Scientist: The target is a bacterial SCP-2 sterol transfer family protein: MAVTCAEIFARMPEQFDAEVAGDWDAKVAYKIEGEGGGNWAMTVSNGSCSVAQGEVDDATATIITDCETWVGIAEGSVEPTTAFMTGKIRIEGNMADVMKAQKVIKRADA

The starting design is a 91-residue minibinder: SFEEFLRRLIESSEENREFVEDAKDLIEAIRRRGGDDRDLEKAVYAAAYAYLNGADDPEELRRLFREGGLLKLLSDEEIREFMRRVKRRLQ

Where do they meet?

Colleague: At a largely hydrophobic target patch formed by Phe84, Met85, Ile91, Met95 and Met99, with polar Thr82 and Lys103 alongside. The binder's third helix supplies most of the contact. All structures and binding changes here are computed predictions, unconfirmed by measurement.

Scientist: What does Tyr45Gln do in that helix?

Colleague: It is predicted to bind worse. Tyr45 rests against target Thr81, Phe84, Met85, Ile91, Met95 and Met99, while the variant has no reliable placement. A smaller, polar glutamine probably cannot replace the ring on that surface.

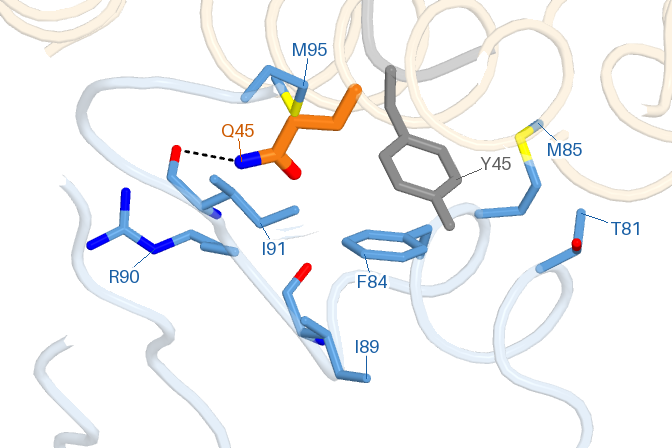
Tyr45Gln near target Phe84, Met85, Ile91 and Met95, with the old side chain gray, the new one orange and target residues blue. The close-ups each come from a single predicted structure, whose polar contacts are dashed; the text goes by what most predictions agree on, which may be fewer bonds.

Scientist: And Arg8His, in the first helix?

Colleague: Predicted binding is about unchanged, so the start remains the parent. Arg8 has no consistent partner; histidine reaches target Gly93, but binder Tyr45 loses target Met85.

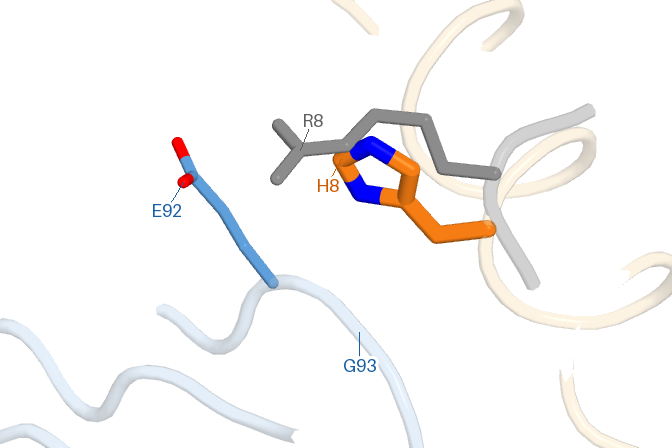
Arg8His beside target Glu92 and Gly93.

Scientist: What about Tyr51Gln, in the third helix?

Colleague: A predicted gain, making this the parent. Neither side chain steadily touches the target. Binder Phe19 now meets target Met95, but the contacts offer no direct explanation.

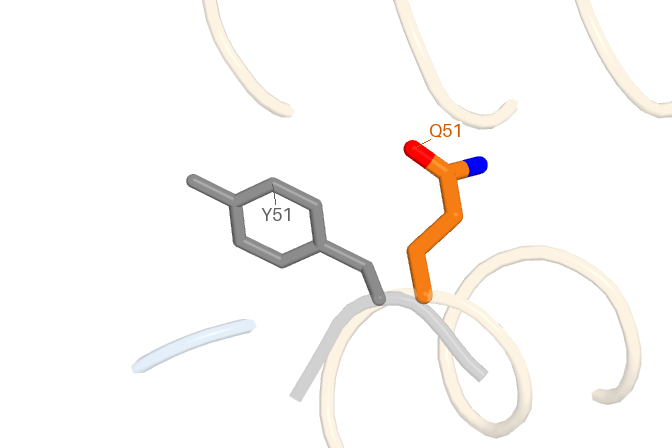
Tyr51Gln, with no target residue close enough to draw.

Scientist: How does Tyr45Asp fare?

Colleague: It is far less likely to bind, by the model. The parent's ring covers target Phe84, Ile91 and Met95, and the variant cannot be placed with confidence. Burying a short, charged side chain there is probably costly.

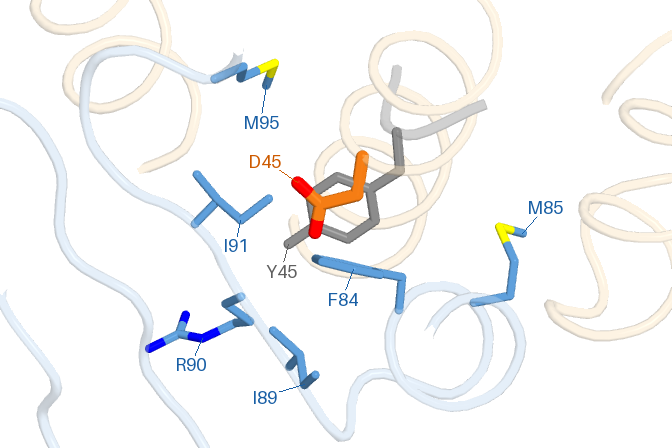
Tyr45Asp facing target Phe84, Ile91 and Met95.

Scientist: Suppose Asn16Thr, Tyr49Lys, Asn53Val and Glu67Ser come together?

Colleague: Predicted binding is greatly reduced, with no dependable complex. In the parent, Asn16 hydrogen-bonds to the target backbone at Gly93 and Met95, Asn53 to target Lys103, and Glu67 to target Thr82, while Tyr49 lies against target Thr81. Disrupting these may matter, but no edit is isolated.

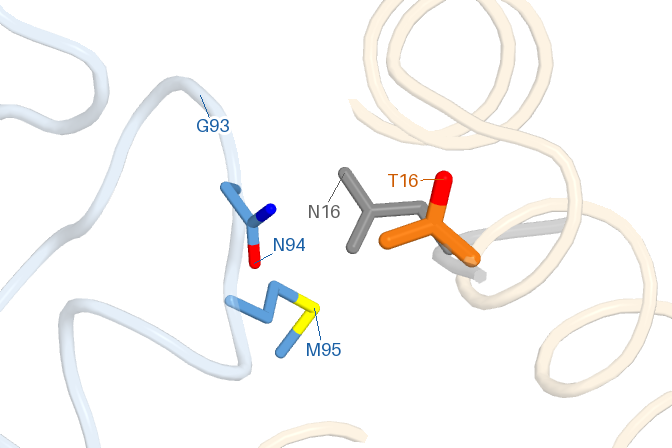
Asn16Thr near target Gly93, Asn94 and Met95, with the variant laid onto the parent's pose.

Scientist: And Asn16Met, Leu52Phe, Asn53Glu and Glu67Phe?

Colleague: A predicted loss. The hydrogen bonds from binder positions 16, 53 and 67 disappear. Met16 and Phe67 only graze the target, though Glu53 contacts its Met99 and Lys103. Phe52 skims target Met99, where leucine sits against both Ala96 and Met99. Added hydrophobic bulk seems a poor exchange for those bonds.

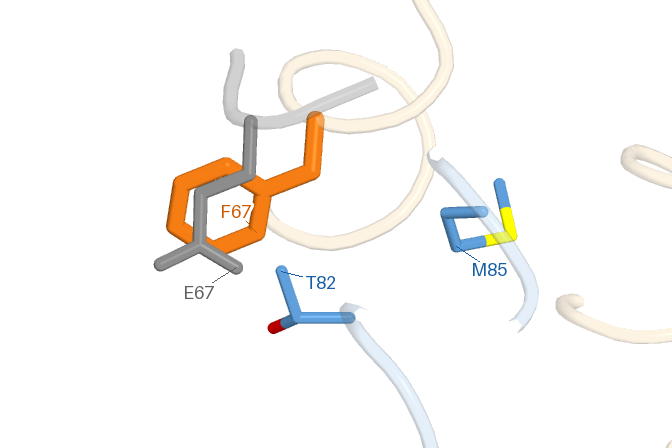
Glu67Phe beside target Thr82 and Met85.

Scientist: What happens with Phe19Tyr, in the second helix?

Colleague: Predicted binding is improved, and this becomes the parent. With its added hydroxyl, the ring goes from resting on target Met95 to brushing Met95 and Ala96. Meanwhile, binder Phe5 gains contact with target Met95, and binder Ser12 hydrogen-bonds to the backbone of target Asn94. The benefit may therefore be indirect.

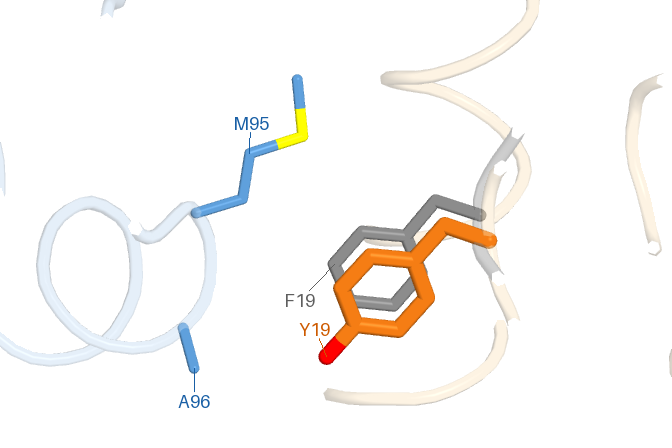
Phe19Tyr beside target Met95 and Ala96.

Scientist: How about Arg38Glu, Ala48Lys, Arg63Ser and Leu64Val?

Colleague: That variant is predicted to bind far worse and has no convincing placement. The parent's Ala48 and Leu64 touch target Met95 and Met85 respectively, and its Arg63 grazes target Thr81 and Thr82. Arg38Glu should relieve repulsion from target Arg90, but a long, charged lysine in alanine's small space may outweigh that. The edits' effects cannot be separated.

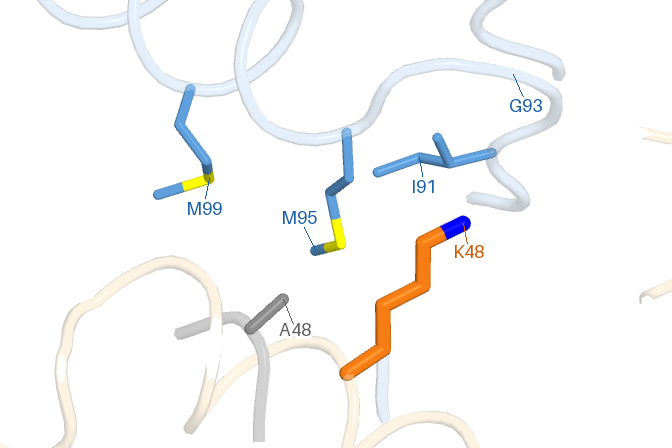
Ala48Lys near target Ile91, Met95 and Met99.

Scientist: And Pro58Leu, in the fourth helix?

Colleague: Predicted binding is reduced, although neither residue holds a target contact. Binder Phe5 and Arg8 lose packing with target Met95 and Glu92 respectively, and binder Ser12 switches its backbone partner from target Asn94 to Gly93. Why these shifts follow is unclear.

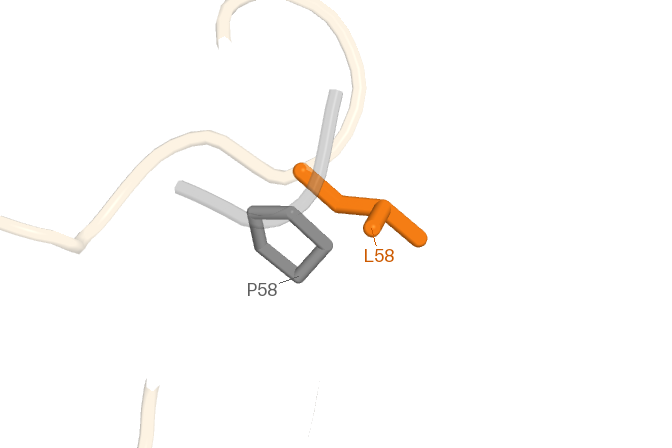
Pro58Leu, with no target residue within drawing range.

Scientist: What do Arg8Lys, Lys42Gln, Tyr49Phe and Arg63Ile do?

Colleague: They bring a large predicted loss, leaving the binding arrangement uncertain. The parent's Arg8 forms a salt bridge with target Glu92, its Lys42 hydrogen-bonds to the backbone of target Met85, and its Tyr49 contacts target Thr81 and Met99. Its Arg63 is peripheral. Even fairly conservative edits alter reach and hydrogen bonding, which may add up here.

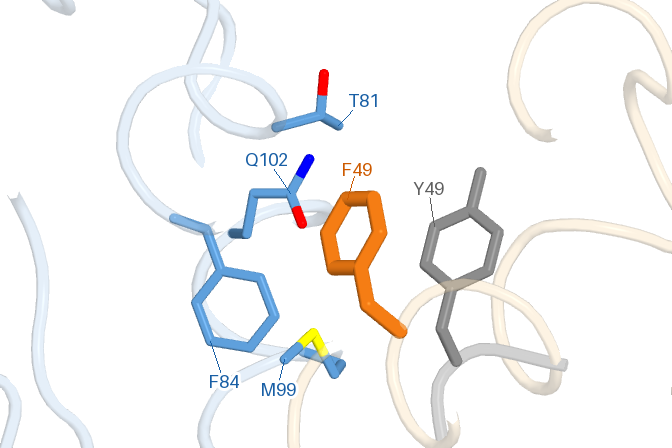
Tyr49Phe near target Thr81, Phe84, Met99 and Gln102.

Scientist: What of Phe5Tyr, Asn16Leu, Glu41Trp and Tyr45Lys?

Colleague: By the model, this variant is much less likely to bind, and no trustworthy complex emerges. The parent's Phe5 meets target Met95, while its Asn16 and Glu41 make only glancing contact. Replacing Tyr45, which spans the hydrophobic patch, is the likeliest cause given the single edits there, though the others may contribute.

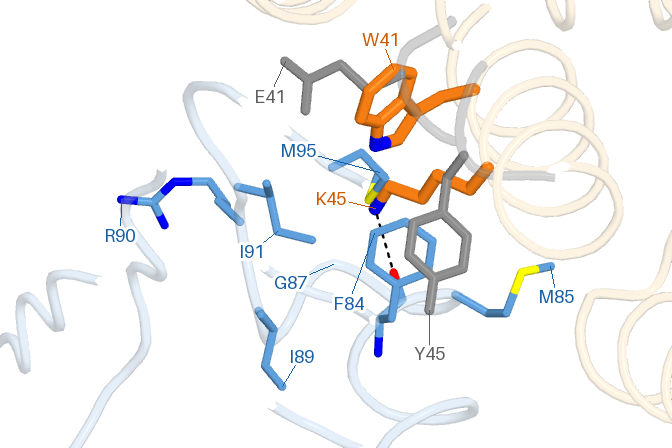
Tyr45Lys and Glu41Trp near target Phe84, Met85, Ile91 and Met95.

Scientist: And Phe5His, Lys42Tyr, Ala48Val and Glu67Lys?

Colleague: Predicted binding is sharply reduced, again without a settled placement. The parent's Phe5 and Ala48 lean on target Met95, its Lys42 holds target Met85, and its Glu67 hydrogen-bonds to target Thr82. Crowding and the loss of a hydrogen-bond acceptor are both plausible causes.

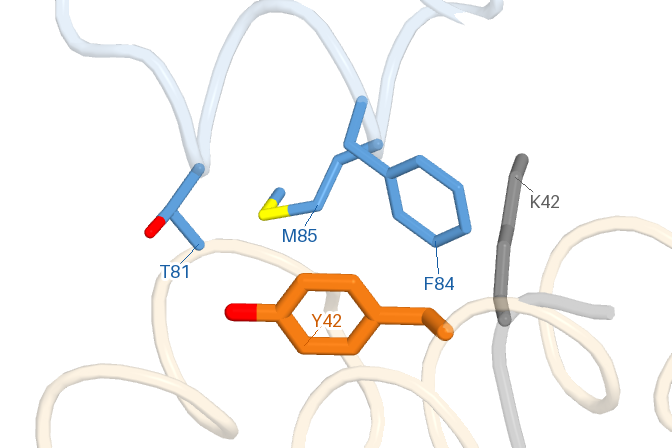
Lys42Tyr beside target Thr81, Phe84 and Met85.

Scientist: What does Asp22Arg do in the second helix?

Colleague: It is predicted to bind worse. Neither side chain has a lasting target partner, so the cause is uncertain. Binder Phe5 loses target Met95 and binder Ser12 loses target Asn94; new hydrogen bonds from binder Ser13 and Asn16 apparently do not compensate.

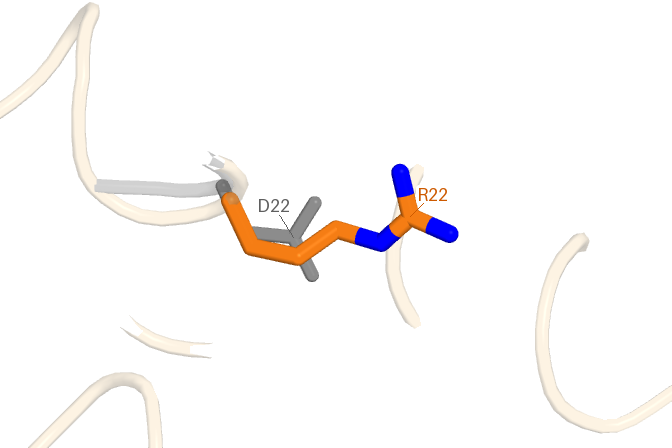
Asp22Arg, with no target residue near enough to show.

Scientist: And Leu52Asp, in the third helix?

Colleague: Predicted binding is essentially level, so the parent stays. Aspartate keeps leucine's contact with target Met99 but not Ala96. Binder Glu15 picks up that alanine, and binder Asn16 hydrogen-bonds to target Asn94 and the Met95 backbone. Losses, including the bond from binder Asn53 to target Lys103, may offset this.

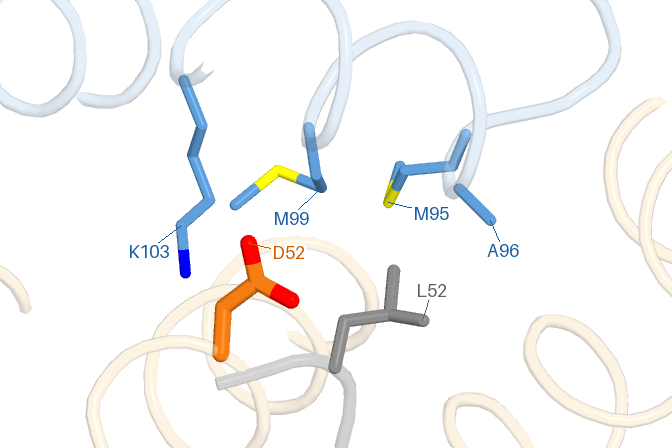
Leu52Asp near target Ala96, Met99 and Lys103.

Scientist: What about Phe5Tyr, Leu9Asn, Glu41Met and Leu52Asp together?

Colleague: This variant is more likely to bind, by the model, and becomes the parent. Tyr5 keeps target Met95 and adds Gly93, while position 9 moves from target Met95 to Asn94. Met41 brushes target Phe84, as glutamate does, and also Met95. Asp52 trades leucine's packing for a salt bridge with target Lys103, although binder Arg8 loses its bridge to target Glu92. Matching polar groups around the patch may help, but no single edit earns the credit.

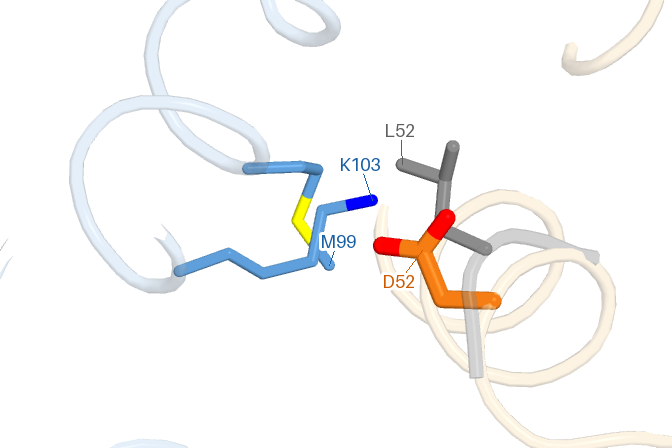
Leu52Asp near target Met99 and Lys103, with the old binder laid onto the new pose.

Scientist: And Tyr5Gln?

Colleague: A predicted loss. Glutamine contacts target Glu92 and hydrogen-bonds to the Gly93 backbone, but gives up the ring's contact with target Met95. Binder Glu15 also loses target Ala96. Covering the methionine seems worth more than the new bond.

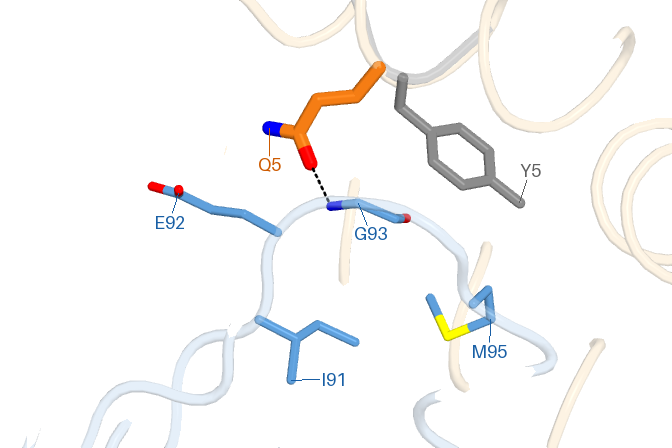
Tyr5Gln near target Glu92, Gly93 and Met95.

Scientist: Which design is best overall?

Colleague: The one carrying Phe5Tyr, Leu9Asn, Phe19Tyr, Glu41Met, Tyr51Gln and Leu52Asp. It is predicted to bind far better than the start, with a confidently modelled interface: SFEEYLRRNIESSEENREYVEDAKDLIEAIRRRGGDDRDLMKAVYAAAYAQDNGADDPEELRRLFREGGLLKLLSDEEIREFMRRVKRRLQ

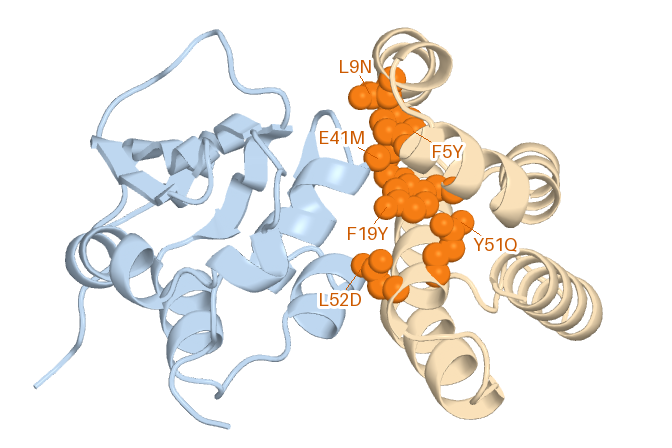
The final complex, with the target pale blue, the binder pale orange and side chains that differ from the start as orange spheres.

Scientist: So what does this target want from a binder?

Colleague: The predictions favor a covered hydrophobic patch. Binder Tyr45 lays an aromatic ring across its center, Tyr5, Tyr19 and Val44 surround target Met95, little Ala48 fits against target Met99, and Leu64 meets target Met85.

Around it, they favor polar partners from the binder: Asn16 for target Asn94 and the Met95 backbone, Lys42 for the backbone of target Met85, and Glu67 for target Thr82. Asp52 pairs with target Lys103, though that edit alone gives no predicted gain.

They disfavor glutamine or aspartate at binder position 45 and glutamine at 5. Bulk at 48 and removal of the polar partners also look risky, but that evidence comes only from combined edits. Even positions outside the interface, such as binder Asp22 and Pro58, cannot be assumed free to change.